# Substitutions in a minibinder against an archaeal ferredoxin

The target was a ferredoxin from Archaea.

Target sequence: MKKLKISHNDDTCISCGACVTICPEKWQFKEINGELKVINHDKDFIPIESDLSNKAVEAEKACPVNAIGTKIEEES

Starting binder sequence: SNPSEESEELRMVKRFFKRGIRELGEFVLEEKMKNASEAKRKKFELQINAMVEIHVKLIEEAESVERAIRIFIHFIRAMILFLANQ

Modelled complex:
């Protein structure tokens, strides 16, 4: 069974919010230290709900700094 | 959203900022699409419209003028950084 995994590098993310619009189930804005920041980054590839796979791929394509990665892995 | 105690000042600020966000998005889209290929135009449209949509929503949900101002400033910063990364 193939599963989509995603990563999101918080070091390169500019918090533009495109991913929040595309996949609000995964990414939201939060105020941190007086600034709006996108949350729910993870530098490691982690699984995402299968019904969100298309949204996650779209968010990867929309990211202006390529901070989001996706890959498909077989369930072992 | 259902603002139950939204002041007249907050309503006016929200209207002004939402209009400004949409107009800036349209302007930037127009500039980036002048000589862009069809594939690049589709990508830029996705990116900018997605940025506009979430910031308009955040403005609509703001509970204070101060928060609305911070969201608007964040949108301007995000747009500048977006353009700098093109």
């Amino acid at each position: 069974m193939k599963k989509l995994k995603i990563s999101h590098n918080d070091d390169t993310c500019i918090s533009c919010g495109a991913c929040v619009t595309i996949c609000p189930e995964k990414w939201q804005f939060k105020e941190i230290n007086g600034e709006l920041k996108v949350i729910n980054h993870d530098k490691d590839f982690i699984p995402i709900e299968s019904d969100l796979s298309n949204k996650a791929v779209e968010a990867e394509k929309a990211c202006p700094v390529n901070a989001i990665g996706t890959k498909i892995e077989e369930e072992s | 959203s259902n603002p139950s105690e939204e002041s007249e000042e907050l309503r006016m600020v929200k209207r002004f900022f939402k209009r400004g966000i949409r107009e800036l998005g349209e302007f930037v889209l127009e500039e980036k699409m002048k000589n862009a290929s069809e594939a690049k135009r589709k990508k830029f449209e996705l990116q900018i419209n997605a940025m506009v949509e979430i910031h308009v929503k955040l403005i609509e949900e703001a509970e204070s003028v101060e928060r609305a101002i911070r969201i608007f400033i964040h949108f301007i910063r995000a747009m500048i950084l977006f353009l700098a990364n093109q």

All structures and effects on binding described here were computed predictions, not measurements.

## 1. L81->I

The substitution L81->I, in binder helix 3, gave a poorer predicted binder than its parent, the starting design. Both side chains lay against target I14, so the contacts did not explain the loss. Isoleucine branches closer to the backbone than leucine, which may have suited this position less well.

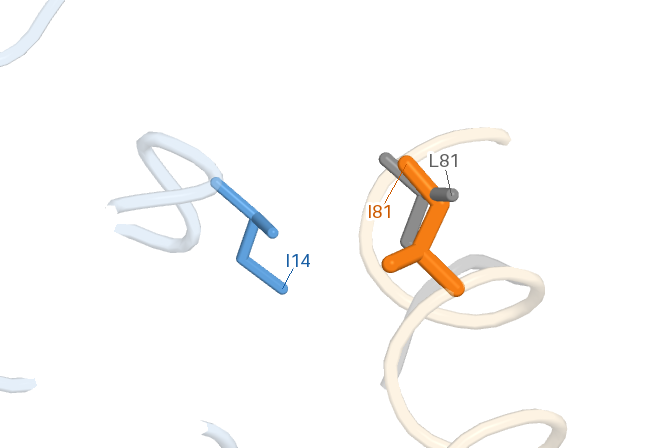
L81->I beside target I14, with the old side chain in gray, the new one in orange and the target residue in blue. In every panel, a dashed line is a polar contact in that particular model; the text counts only contacts that most of the models share.

## 2. I71->Y

With I71->Y in helix 3, predicted affinity fell. Isoleucine had only grazed target L36, whereas tyrosine rested against it. Elsewhere, binder M51 reached target A18, and binder R77 and N85 gained hydrogen bonds to the target backbone. However, binder H74 and N85 lost their packing against target S15 and V65, respectively. The added contacts apparently did not make up for this rearrangement.

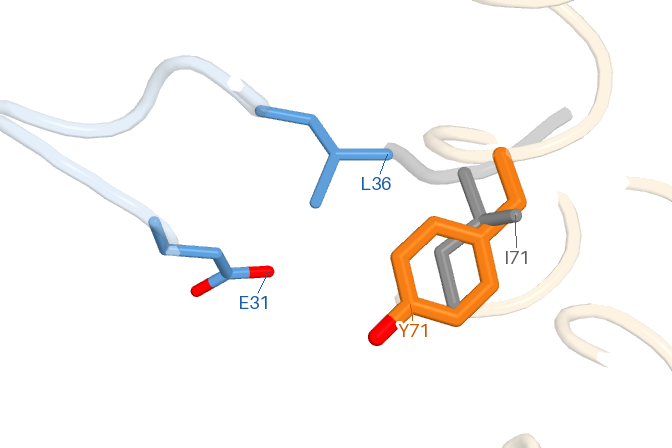
I71->Y with target E31 and L36.

## 3. L81->P

The design carrying L81->P ranked far worse than the parent. Proline still touched target I14, while binder M51 gained target A18 and binder N85 lost target V65. The likelier cause lay in the backbone: proline lacks the amide hydrogen needed for helical hydrogen bonding and may have distorted the end of helix 3.

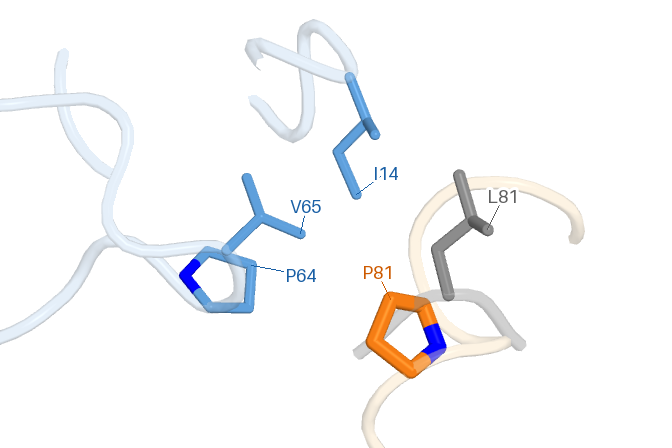
L81->P with target I14, P64 and V65, the old binder overlaid on the new pose.

## 4. A78->L

The modelled interface deteriorated sharply with A78->L in helix 3. Alanine had sat against target C16, but leucine met target F29 instead, and the binder adopted a different pose. Leucine's particular shape, forked far from the backbone, probably did not fit the space beside C16.

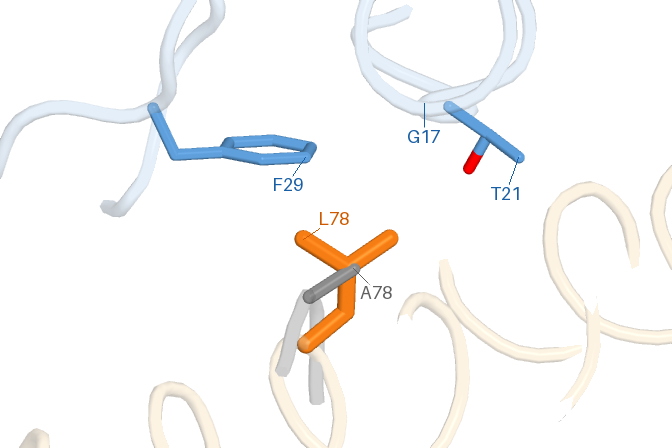
A78->L with target G17, T21 and F29, the old binder overlaid on the new pose.

## 5. K43->I

K43->I, in helix 2, left predicted affinity about the same and was not kept. Lysine and isoleucine both only brushed target K61, and a few contacts shifted elsewhere. Removing a positive charge near a target lysine could in principle relieve repulsion, but these residues were perhaps too loosely associated for that to matter.

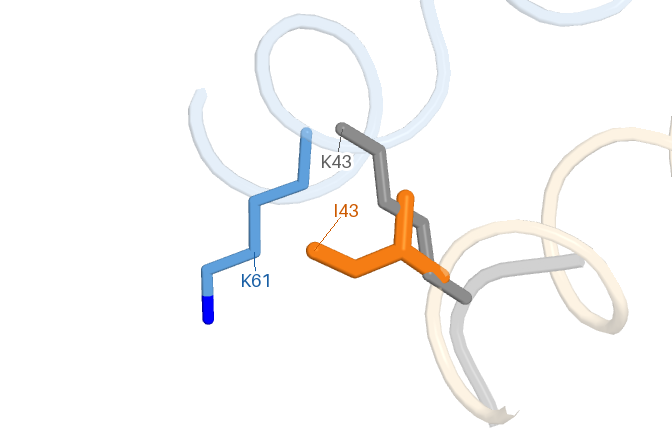
K43->I with target K61.

## 6. H74->W

H74->W in helix 3 made a much poorer predicted binder. Histidine had formed hydrogen bonds to the backbone of target S15 and L36 while nestling among S15, F29 and L36. Tryptophan lay against target T21 and P24 in a shifted pose, and binder A78 lost target C16. The larger ring presumably could not reproduce histidine's combination of compact fit and polar bonding.

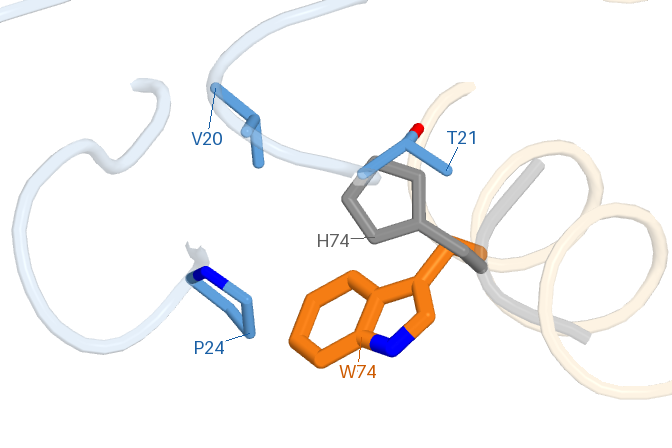
H74->W with target V20, T21 and P24, the old binder overlaid on the new pose.

## 7. A50->V

Predicted affinity fell steeply with A50->V in helix 2. Valine retained alanine's contacts with target A18 and T21, including the backbone hydrogen bond to T21, and also touched target I22. The contacts alone did not explain so large a loss. One possibility is that the helix ran too close to the target here to accommodate extra methyl groups.

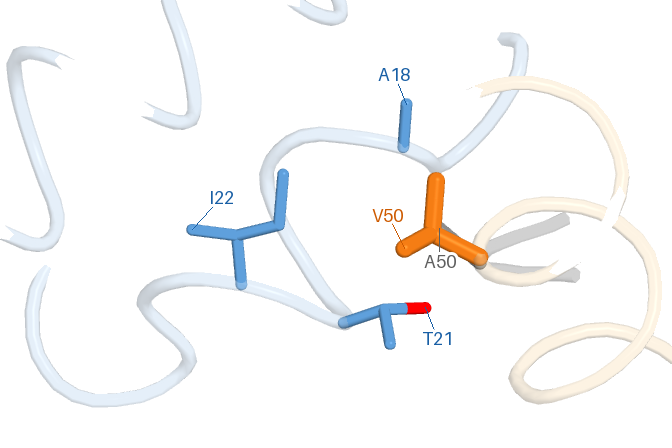
A50->V with target A18, T21 and I22.

## 8. E53->I/A78->I

The double substitution E53->I/A78->I ranked better, and this design became the parent. In helix 2, I53 lay against target T21 as glutamate had, but without a charge. In helix 3, I78 kept target C16 and extended to target I14. Binder M51 gained target A18, binder H74 lost target F29, and binder N85 traded contact with target V65 for a hydrogen bond to the backbone of target P64.

Unlike leucine in design 4, isoleucine at position 78 stayed beside C16, suggesting that shape mattered more than volume. Neither substitution was tested alone, so the gain belonged to the pair.

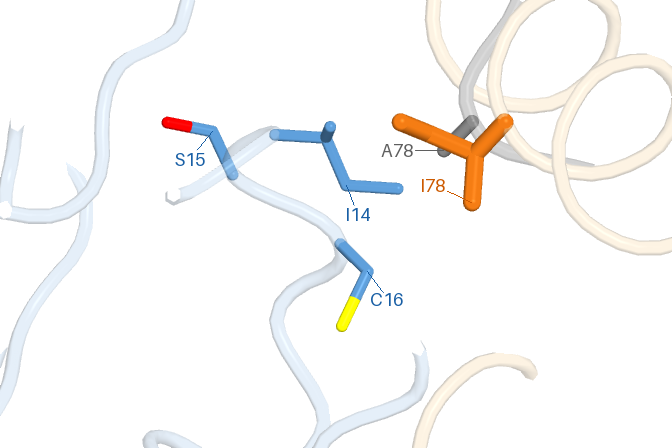
A78->I with target I14, S15 and C16.

## 9. A50->L/R70->A

A50->L/R70->A produced a far poorer predicted binder than the new parent. The pose changed, moving binder position 50 from target A18, T21 and I22 to target I14 and C16. In helix 3, R70 had formed a salt bridge with target E31, whereas alanine made no lasting contact. Crowding at position 50 would agree with design 7, but its effect could not be separated from that of the missing charge pair.

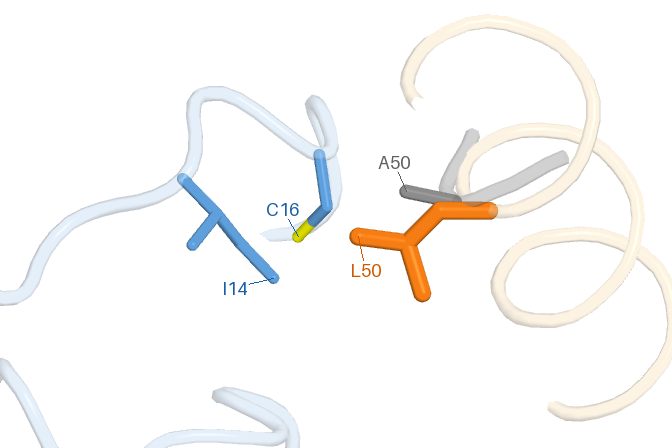
A50->L with target I14 and C16, the old binder overlaid on the new pose.

## 10. L58->K

After L58->K in helix 2, the modelled interface deteriorated greatly. Lysine still lay against target F29, but the salt bridge between binder R70 and target E31 disappeared. A charged amine may have been poorly accommodated at this hydrophobic contact, and it may also have disturbed the charge pair.

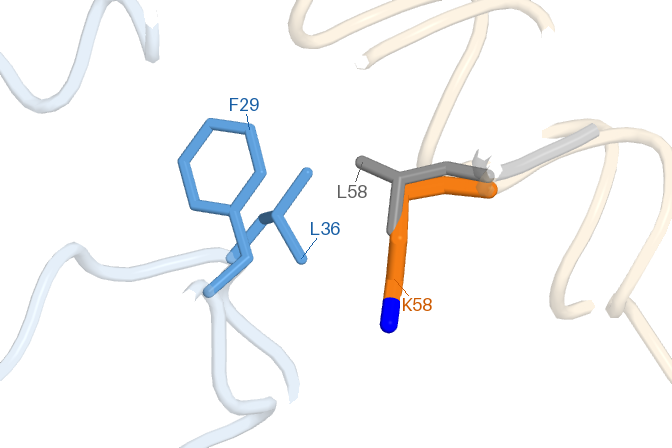
L58->K with target F29 and L36.

## 11. I54->L

The helix 2 substitution I54->L ranked far worse. Leucine preserved the contacts with target G17, V20 and F29 but lost the backbone hydrogen bond to target T21. New packing of binder R70 against target E31, and of binder H74 against target F29, did not compensate. Moving the side-chain branch outward may have altered how closely the helix sat against the target.

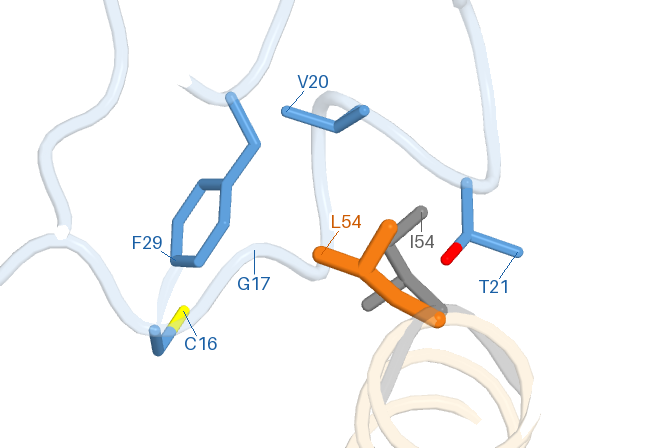
I54->L with target C16, G17, V20, T21 and F29.

## 12. I54->R

With I54->R, predicted affinity fell sharply. The binder could no longer be placed reliably on the target, so no contacts could be assigned to arginine. A long, charged side chain was probably incompatible with the nonpolar surface of target G17, V20 and F29 that isoleucine had covered.

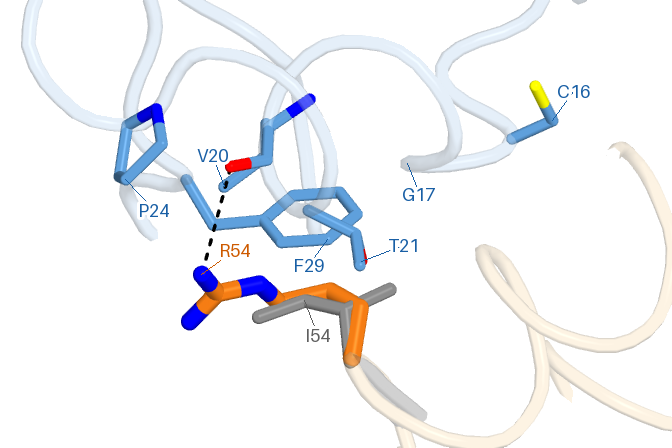
I54->R with target C16, G17, V20, T21, P24 and F29.

## 13. I80->R

I80->R in helix 3 gave a better predicted binder and was carried forward. Neither residue made sustained contact with the target, so the contacts offered no explanation. If this position was exposed to solvent, a charged side chain may have suited the binder's own surface better than a hydrophobic one.

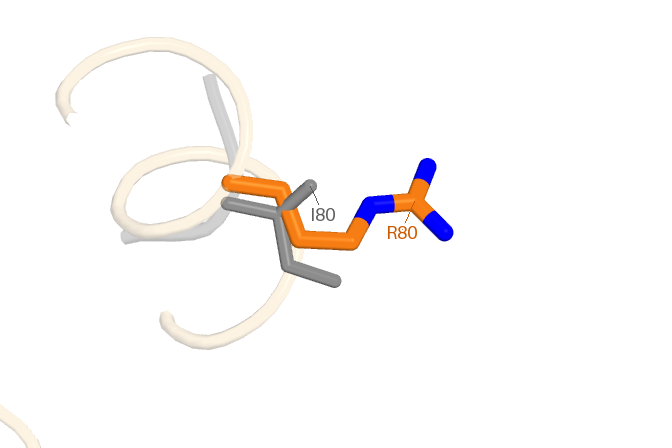
I80->R, with no target residue near enough to be drawn.

## 14. K43->Y/L81->V

The design with K43->Y/L81->V ranked worse than its parent. Tyrosine settled against target K61, which lysine had scarcely reached, and valine retained leucine's contact with target I14. Valine branches near the backbone, as isoleucine did in design 1, so position 81 was a plausible source of the loss. A contribution from tyrosine could not be excluded.

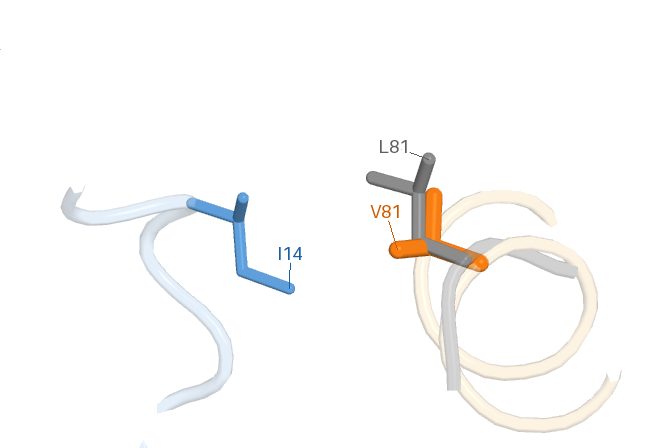
L81->V with target I14.

## 15. L46->R

Predicted affinity was essentially unchanged by L46->R in helix 2, and the parent was retained. Leucine had rested on target A62, whereas arginine only skimmed target E58 and formed no salt bridge. The leucine contact therefore seemed dispensable, and merely placing opposite charges near each other brought no evident benefit.

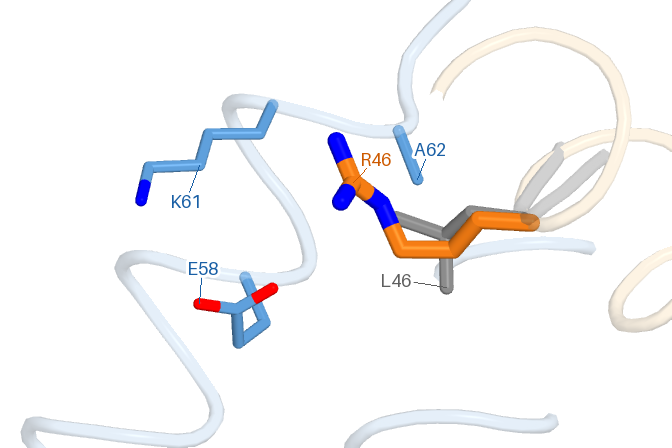
L46->R with target E58, K61 and A62.

## 16. N85->L

The modelled interface improved with N85->L, in the loop after helix 3, making this design the next parent. Asparagine had formed a hydrogen bond to the backbone of target P64. Leucine gave that up and lay against target P64 and V65. Covering these nonpolar side chains was probably worth more than a hydrogen bond near the chain end, where water could compete.

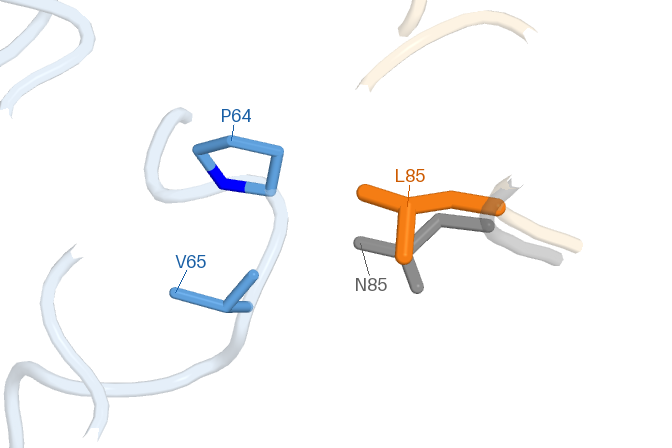
N85->L with target P64 and V65.

## 17. I54->L

Repeated on the parent that now carried R80 and L85, I54->L yielded a poorer predicted binder, although the loss was smaller than in design 11. Leucine again touched target G17, V20 and F29 without the backbone hydrogen bond to target T21. The same pattern in both backgrounds supported a local problem of shape.

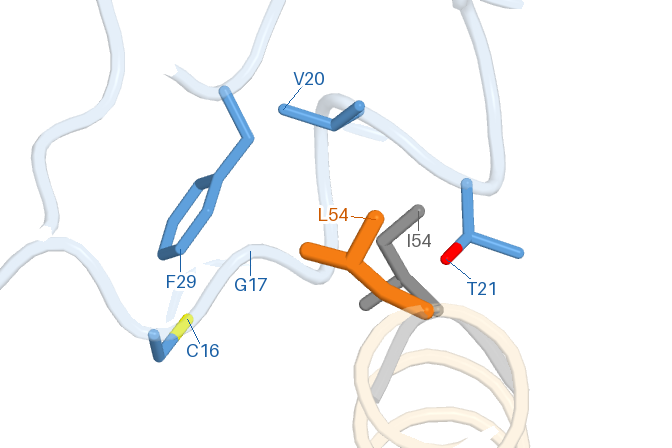
I54->L with target C16, G17, V20, T21 and F29.

## 18. I54->V

The I54->V design ranked about level with the parent and was not adopted. Valine kept the contacts with target G17, V20 and F29 as well as the backbone hydrogen bond to target T21. Valine and isoleucine both branch at the beta carbon, whereas leucine does not. Branching thus appeared to matter more here than matching isoleucine's size.

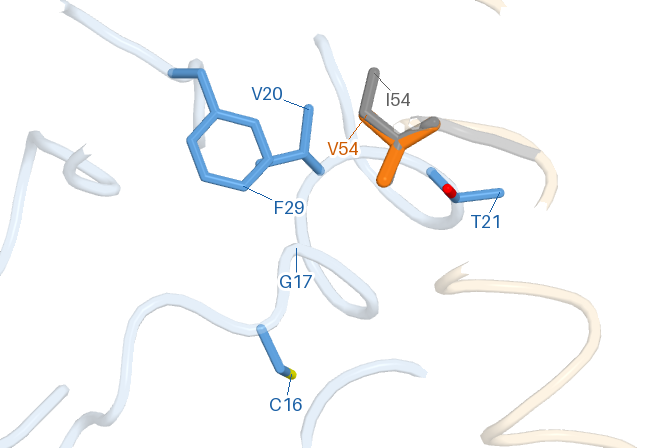
I54->V with target C16, G17, V20, T21 and F29.

## 19. L58->M

L58->M made no appreciable difference to predicted affinity, so leucine stayed. Methionine lay against target F29 just as leucine had. Since methionine and lysine are both long and flexible, the contrast with design 10 suggested that lysine's charge had been the difficulty.

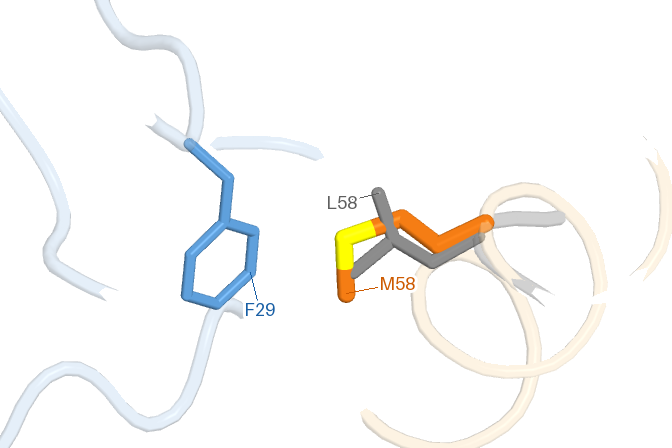
L58->M with target F29.

## The final design

Design 16 was the best overall. It carried E53->I/A78->I/I80->R/N85->L and was a far better predicted binder than the starting design.

Final binder sequence: SNPSEESEELRMVKRFFKRGIRELGEFVLEEKMKNASEAKRKKFELQINAMVIIHVKLIEEAESVERAIRIFIHFIRIMRLFLALQ

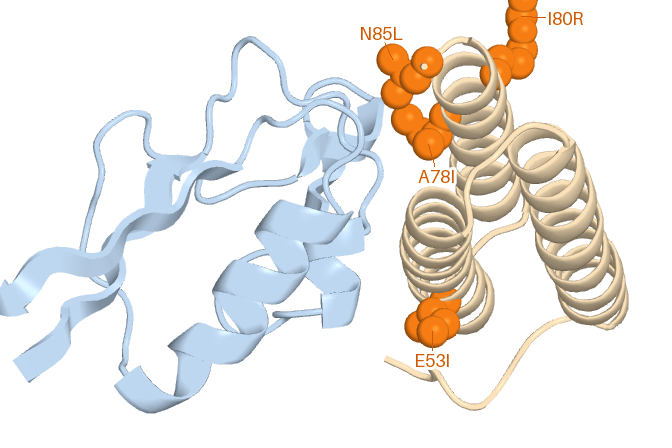
The final complex, with the target in pale blue, the binder in pale orange and the side chains that differ from the start as orange spheres.

## What the predictions favored against this target

Along binder helix 2, the predictions favored a close, largely nonpolar fit. This meant a small alanine at position 50 against target A18 and T21, beta-branched isoleucine or valine at 54 against target G17, V20 and F29, and leucine or methionine at 58 against target F29. Binder positions 43 and 46 each tolerated a substitution without gain.

Along helix 3 and the following loop, they favored histidine at 74, bonded to the target backbone, leucine at 81 against target I14, and leucine at 85 against target P64 and V65. Isoleucine at 78, covering target I14 and C16, helped in combination with isoleucine at 53. Arginine was preferred to isoleucine at 80, away from the interface. The salt bridge from binder R70 to target E31 appeared worth keeping, although its effect was never isolated. Binder Q47, M51, R67 and F82 also contacted the target in the final model but were never varied.

The predictions disfavored larger side chains at binder position 50, positive charge at 54 or 58, leucine at 54 or 78, tyrosine at 71, tryptophan at 74, and proline or isoleucine at 81. Added bulk or hydrophobicity alone was no guarantee of higher predicted affinity, since even leucine and isoleucine were not interchangeable on this surface.